The starting design was a 94-residue minibinder that laid two helices across the strands and adjoining loops of its target, a DUF2283 domain-containing protein from Bacillota. Every structure and binding outcome described here was predicted by computer, and none was measured.

Target sequence: MFVQNLQGNIKYSYDYDHDVLYIYFGEPKVSYDDEAAPGVFIRFSEEDDVITGVVIMDYKKRDVDAVTKHIPIHINFHSINEQLH

Starting design: QTRLEQLQQQLRALQQDFSGQFGDFRIAYYDMRQPEIKLEAAEAAGDLELAGVNRERLAAPLAEFRRYARIYSRITNDFVARSFPLDQQIAAAQ

A model of the two together, with the target as the first chain:
């Protein structure tokens, strides 16, 4: 169901049943979600508004270069996609 | 072996429960997105009648999605908090 990888402080998990990619940064923090683009949600810490994660719905249907424009940090989606296959 | 298998089983159970709850959120999201996409397309085409129709159709699903999205953030917080220590323990046991 989920595939996870830990590289540096970035963890990602992919839900094959729903085609959702979850990306988490650092230790868990109580967070809220903001939709930066349709189906692309950025998680922010309620305490200090630091980015804590990204959630991407319909992930395999997306052009990763287009998604990158909405995410304020660098994520190597090509590397992630290689591990999901 | 047995400890690792128990940790993996616990993580799978958390993931499955979260995936089910996310499924409910996903339904609410797509119910909202269907008229929203049609509204955006109608506005881009300058079709004011079709834009008006889809704006009306969007109102209820959008309100429901916003209500659900607030609940989902709390569910996601719980999942991340519970799964993180299991992830670390599994990595250490491998």
């Amino acid at each position: 169901m989920f595939v996870q990888n830990l590289q540096g402080n970035i963890k990602y998990s992919y839900d094959y049943d729903h085609d959702v990619l979850y990306i988490y940064f650092g230790e868990p923090k109580v967070s809220y979600d903001d939709e930066a683009a349709p189906g692309v949600f950025i998680r922010f810490s309620e305490e200090d508004d630091v980015i804590t994660g990204v959630v991407i719905m319909d992930y395999k249907k997306r052009d990763v270069d287009a998604v990158t424009k909405h995410i304020p940090i660098h994520i190597n989606f090509h590397s992630i996609n290689e591990q999901l296959h | 072996q047995t400890r690792l298998e128990q940790l993996q089983q616990q993580l799978r159970a958390l993931q499955q429960d979260f995936s089910g709850q996310f499924g409910d959120f996903r339904i609410a999201y797509y119910d909202m997105r269907q008229p929203e996409i049609k509204l955006e397309a109608a506005e881009a085409a300058g079709d004011l009648e079709l834009a008006g129709v889809n704006r009306e159709r969007l109102a209820a699903p959008l309100a429901e999605f916003r209500r659900y999205a607030r609940i989902y953030s709390r569910i996601t917080n719980d999942f991340v908090a519970r799964s993180f220590p299991l992830d670390q323990q599994i990595a250490a046991a491998q």

On the binder's first helix, Phe18, Phe22, Phe25 and Tyr29 formed an aromatic stripe facing a stretch of the target that included Phe2, Tyr22, Val20, Met57 and Phe41. The second helix ran past the target's Asp33 and Arg43 to its loop around Pro28. Each trial changed the best design so far, called the incumbent.

The first trial was G23K+I27T, both on the first helix. Gly23 had only grazed the target's His18, and Ile27 had no lasting contact. When introduced into this binder, the pair had no appreciable effect on predicted binding, and the starting design stayed the incumbent. Lys23 leaned against His18, while Thr27 remained out of contact. Both positions probably lay too far toward the edge of the interface to matter much.

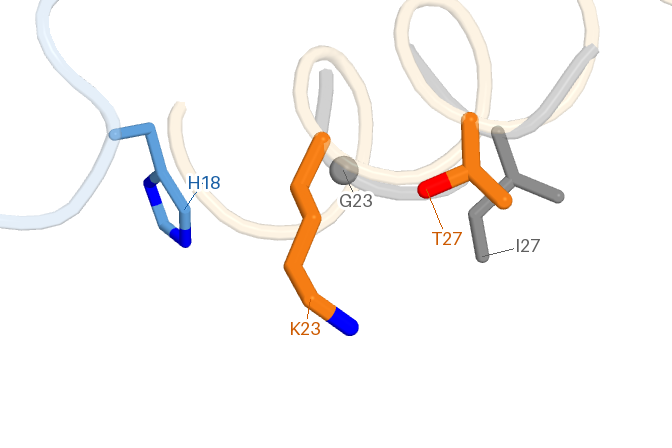
G23K+I27T near the target's His18, with old side chains in gray, new ones in orange and target residues in blue. These views use one predicted model apiece and draw its polar contacts as dashes; the description keeps to bonds found in a majority of the models.

Y72F removed the hydroxyl from a second-helix tyrosine that lightly brushed the target's Tyr22. Once it was made, the modelled interaction was strengthened, and this design became the incumbent. Phe72 touched Tyr22 just as lightly, so the contacts did not explain the gain. One possibility is that the hydroxyl had sat where it could not form a good hydrogen bond.

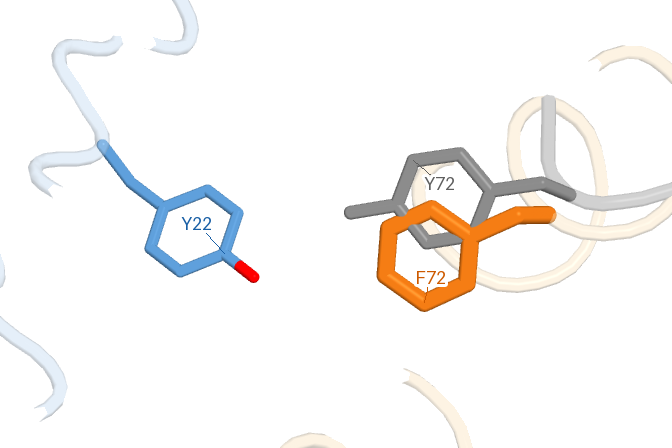
Y72F beside the target's Tyr22.

Next came F25M, at a first-helix ring that rested against the target's Phe41. Binding dropped, according to the model. Met25 found no steady partner, although the binder's Ser73 picked up a hydrogen bond to the backbone of the target's Asp33. Methionine is hydrophobic but flexible, and it probably could not stand in for a flat, rigid ring.

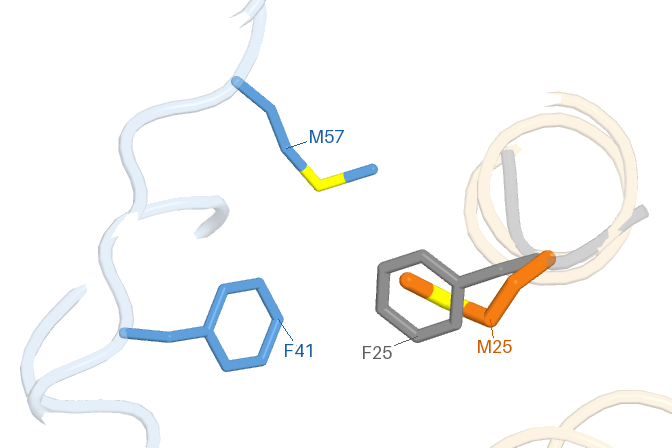
F25M with the target's Phe41 and Met57.

S19A took the hydroxyl off a first-helix serine that hydrogen-bonded to the target's Asp15 and His18. This pushed predicted binding downward. Ala19 lay against the target's Phe2 but could make neither bond, and a small nonpolar contact was apparently poor compensation for two well-placed polar ones.

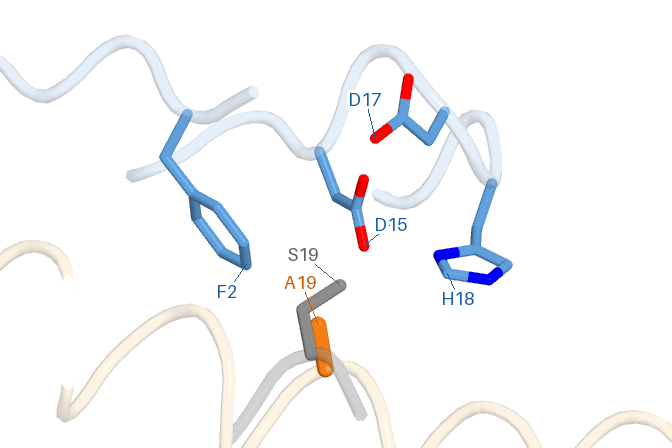
S19A among the target's Phe2, Asp15, Asp17 and His18.

R33W changed a first-helix arginine that lay against the target's Pro38. Computed binding with the tryptophan worsened. Trp33 made no lasting contact, while the backbone of the binder's Ser73 gained a hydrogen bond to the target's Arg43. Aromatic rings often stack well on proline, but this spot may have suited a flexible, charged side chain better.

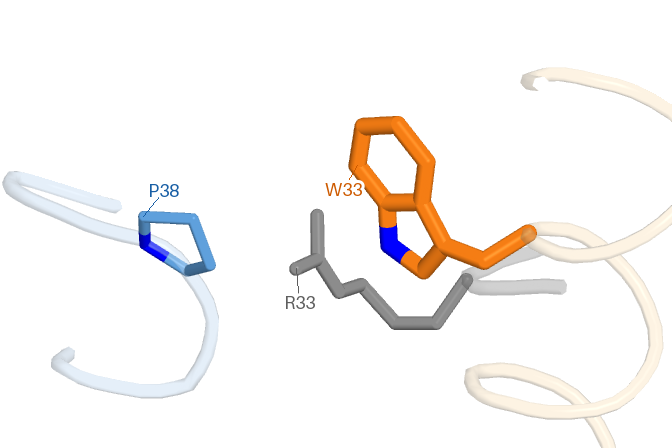
R33W next to the target's Pro38.

A81F put a large ring on the second helix, where alanine had just reached the target's Pro28. The variant's predicted affinity roughly matched the incumbent's, and it was not kept. Phe81 spread over the target's Pro28, Lys29 and Val30. Covering more of this loop brought no clear benefit, perhaps because the ring remained largely exposed to water.

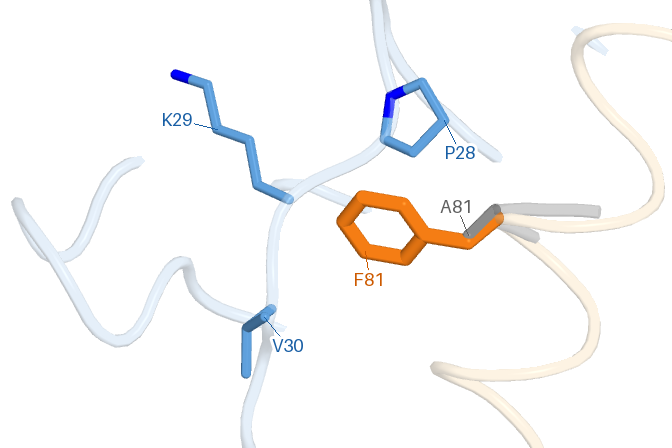
A81F at the target's Pro28, Lys29 and Val30.

Y30L replaced a first-helix tyrosine that hydrogen-bonded to the target's Asp58. It left predicted binding essentially unchanged, and the incumbent stood. Leu30 had no steady contact, and the binder's Arg26 ended up near the like-charged Lys61 of the target. The lost bond seemed to be worth little, as is common where water can take over a partner's role.

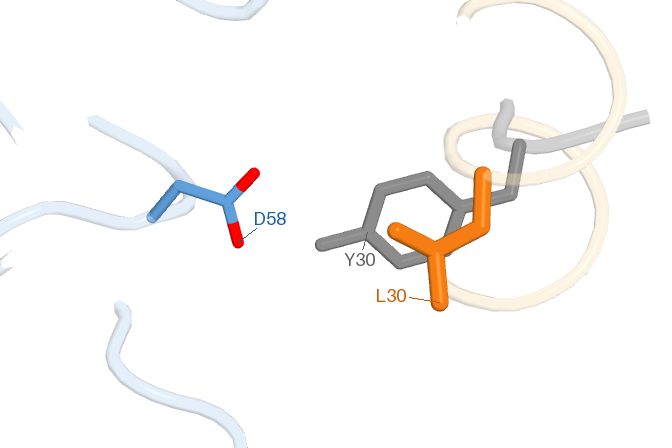
Y30L and the target's Asp58.

F79R brought a positive charge to a second-helix position whose ring had skimmed the target's Tyr24. With this replacement made, the modelled interaction was undermined. Yet Arg79 pressed against the target's Tyr22 and hydrogen-bonded to Tyr24, and the backbone of the binder's Ser73 bonded to the target's Arg43. The cost of partly burying a charge among aromatic rings may have outweighed these additions.

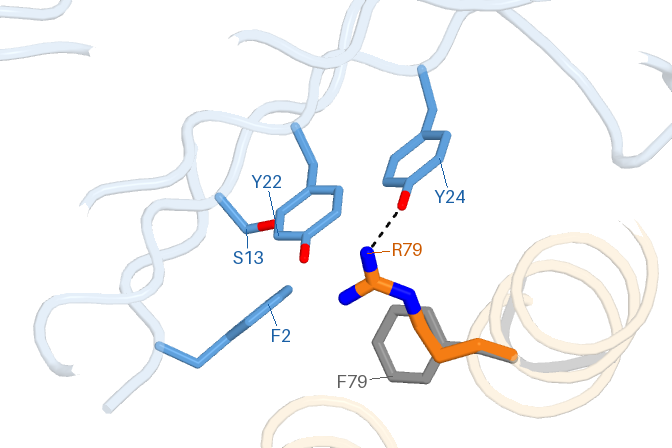
F79R with the target's Phe2, Ser13, Tyr22 and Tyr24.

F79Y gave the same phenylalanine, at the fringe of the target's Tyr24, a hydroxyl instead. Binding held steady in the model, so Phe79 stayed. Tyr79 made glancing contacts with the target's Phe2, Gln4 and Lys11, and the binder's Val80 slipped off the target's Pro28. Together, the trials at this position suggested that either neutral ring was acceptable, whereas arginine was not.

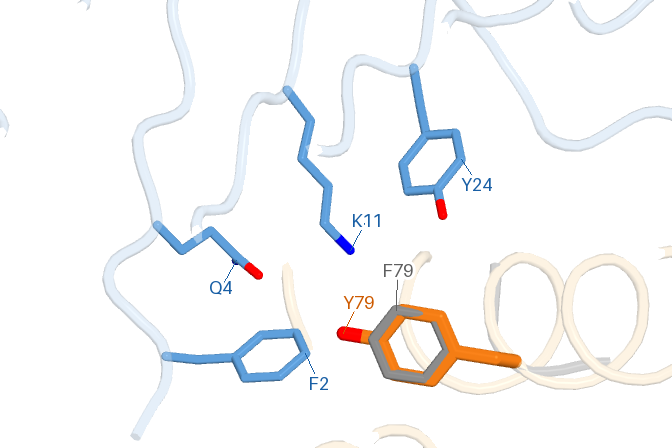
F79Y among the target's Phe2, Gln4, Lys11 and Tyr24.

A69L enlarged a second-helix alanine that had no regular contact with the target. It moved predicted binding upward and joined Y72F in the incumbent. Leu69 reached the target's Asp33 and Phe41, and the binder's Ser73 gained a hydrogen bond to the Asp33 backbone. Leucine sits comfortably in a helix, and here it probably filled a gap beside Phe41 that alanine was too short to close.

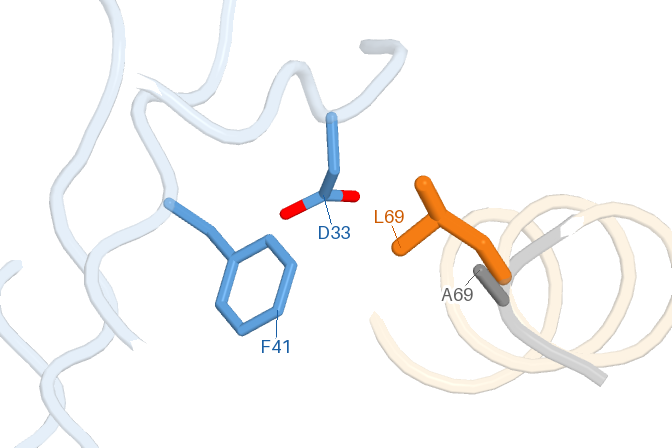
A69L with the target's Asp33 and Phe41.

Y29F+T76I removed a hydroxyl from each helix. Tyr29 had rested on the target's Gly39 and Met57 and hydrogen-bonded to the Gly39 backbone, while Thr76 had lain against the target's Arg43. Computed binding with the pair improved, and both replacements were carried forward.

Phe29 gave up the hydrogen bond but kept both packing partners and added the target's Pro38. Ile76 stayed on Arg43 and extended to the target's Tyr22. Elsewhere, the binder's Gln15 lost a hydrogen bond to the target's Gln4, and its Ser19 and Arg26 drew back from Phe2 and His18, respectively. Broader nonpolar contact plausibly outweighed those losses, but neither replacement was tested alone, so the credit could not be divided.

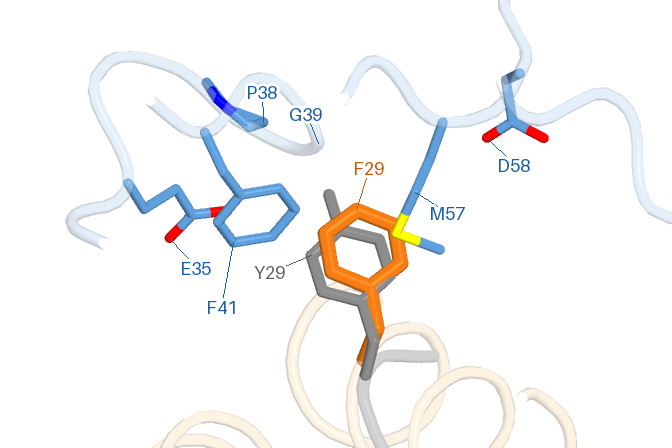
Y29F with the target's Glu35, Pro38, Gly39, Phe41, Met57 and Asp58.

R26E reversed the charge of a first-helix residue that by then only skirted the target's His18 and Met57. Predicted affinity was about level with the incumbent's, and the arginine was retained. Glu26 made the same faint contacts. Although Arg26 had formed a salt bridge with the target's Asp58 in the starting design, its charge appeared to count for little in this one.

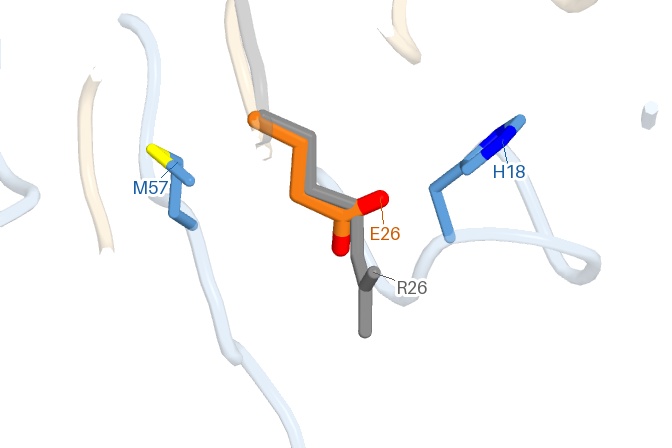
R26E near the target's His18 and Met57.

F22L+M32L placed two leucines on the first helix. The binder's Phe22 had nestled against the target's His18, Val20 and Met57, whereas Met32 had only brushed the target's Glu35. Together they severely impaired predicted binding. Leu22 kept just a faint touch on the target's Asp15, and Leu32 had no stable contact. The binder's Arg26 settled onto Met57, but its Phe72 left the target's Tyr22. Losing the well-seated ring at position 22 was the likelier cause, though the paired trial could not prove it.

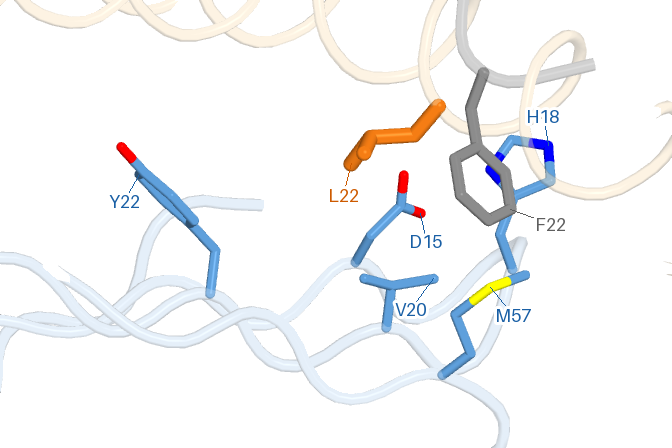
F22L with the target's Asp15, His18, Val20, Tyr22 and Met57.

F25Y added a hydroxyl to the binder ring that sat against the target's Phe41. Once it was in place, the modelled interaction was greatly weakened. Tyr25 lost Phe41 and only grazed the target's Met57. The disturbance spread: the binder's Phe22 traded Met57 for the target's Tyr22, while Leu69 and Phe72 came away from the target's Asp33 and Tyr22. The binder's Arg26 and Tyr30 gained contacts with His18 and Asp58, to little avail. The site probably had neither room nor a polar partner for the hydroxyl.

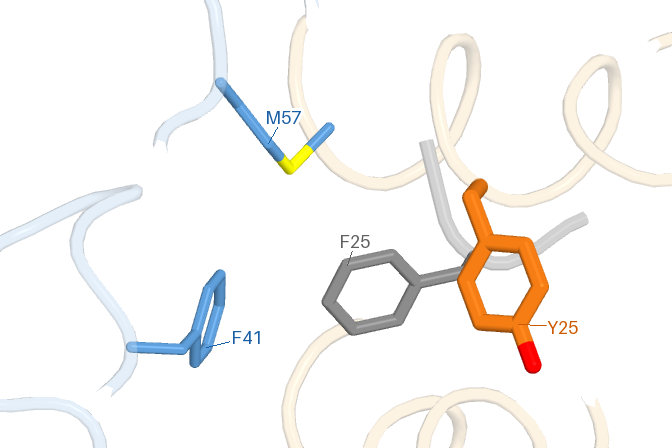
F25Y with the target's Phe41 and Met57.

S19A+F25L altered both the serine bonded to the target's Asp15 and His18 and the ring resting on its Phe41. Binding fell steeply, according to the model. Ala19 and Leu25 were left with marginal contacts to the target's Asp15 and Met57, respectively. The binder's Phe22 shifted from Met57 to Asp15, its Arg26 moved against His18 and Met57, and its Phe65 and Phe72 lost the target's Glu35 and Tyr22.

S19A had already been unfavorable alone, so the leucine's share was uncertain. Still, methionine, tyrosine and leucine at position 25 had each lost Phe41, which pointed to a fit specific to phenylalanine.

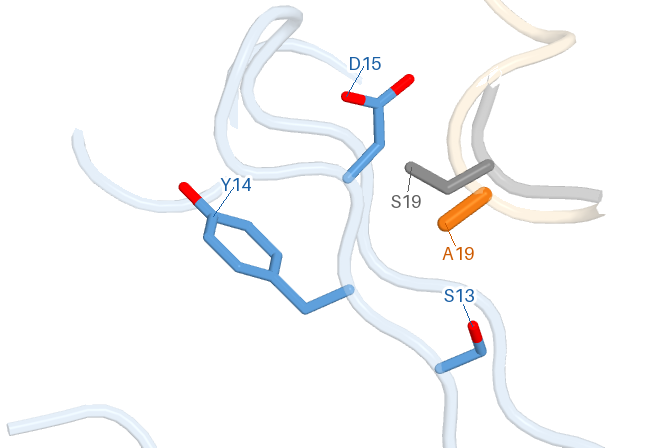
S19A, with the old binder laid onto the new pose, near the target's Ser13, Tyr14 and Asp15.

R33Y tried another ring in place of the binder arginine lying against the target's Pro38. It pushed predicted binding downward and was not adopted. Unlike tryptophan, Tyr33 kept the Pro38 contact, so that contact alone could not explain the preference for arginine. Its flexibility, or its positive charge facing a rather acidic target, may have been what both rings lacked.

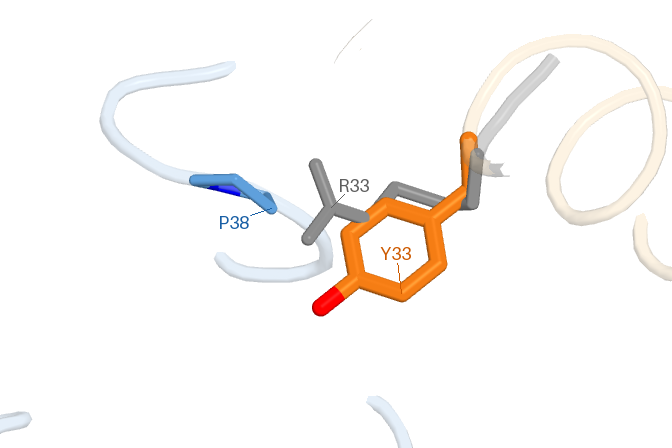
R33Y beside the target's Pro38.

The best design overall carried Y29F+A69L+Y72F+T76I. Its predicted binding was far better than the starting design's, and its interface was modelled with confidence.

Final design: QTRLEQLQQQLRALQQDFSGQFGDFRIAFYDMRQPEIKLEAAEAAGDLELAGVNRERLAAPLAEFRRYLRIFSRIINDFVARSFPLDQQIAAAQ

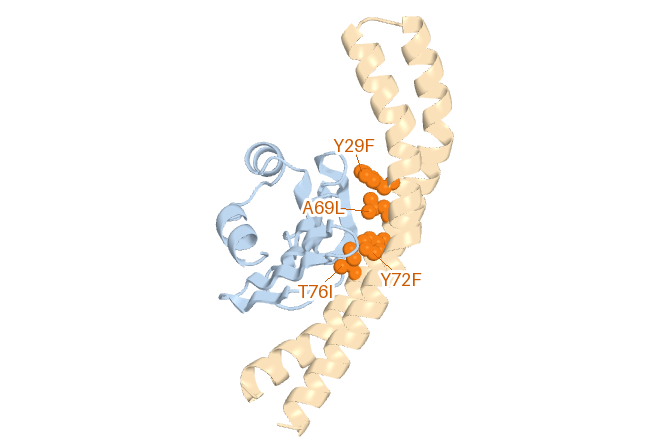
The whole final complex, with the target in pale blue, the binder in pale orange and the side chains that differ from the start as orange spheres.

For this target, the predictions favored a close-fitting nonpolar core with a few precise hydrogen bonds around it. On the first helix, that meant phenylalanine at position 25 against the target's Phe41, probably phenylalanine at 22 against His18, Val20 and Met57, serine at 19 for Asp15 and His18, and arginine at 33 beside Pro38. On the second helix, they favored leucine at 69 near the target's Phe41 and phenylalanine at 72 near its Tyr22. The binder's Phe29 and Ile76 were favored as a pair. Its Phe18, Phe65, Ser73, Asn77, Val80, Phe84 and Asp87 also carried the interface, but were never varied.

The predictions argued against a ring hydroxyl at binder position 25 or 72, a nonaromatic side chain at 25, alanine at 19, a bulky ring at 33 and arginine at 79. Positions 23, 26, 27, 30 and 81 tolerated the replacements tried without profiting from them. Extra contacts at the rim did little for predicted binding, and the largest losses all came when the rings at the center were unseated.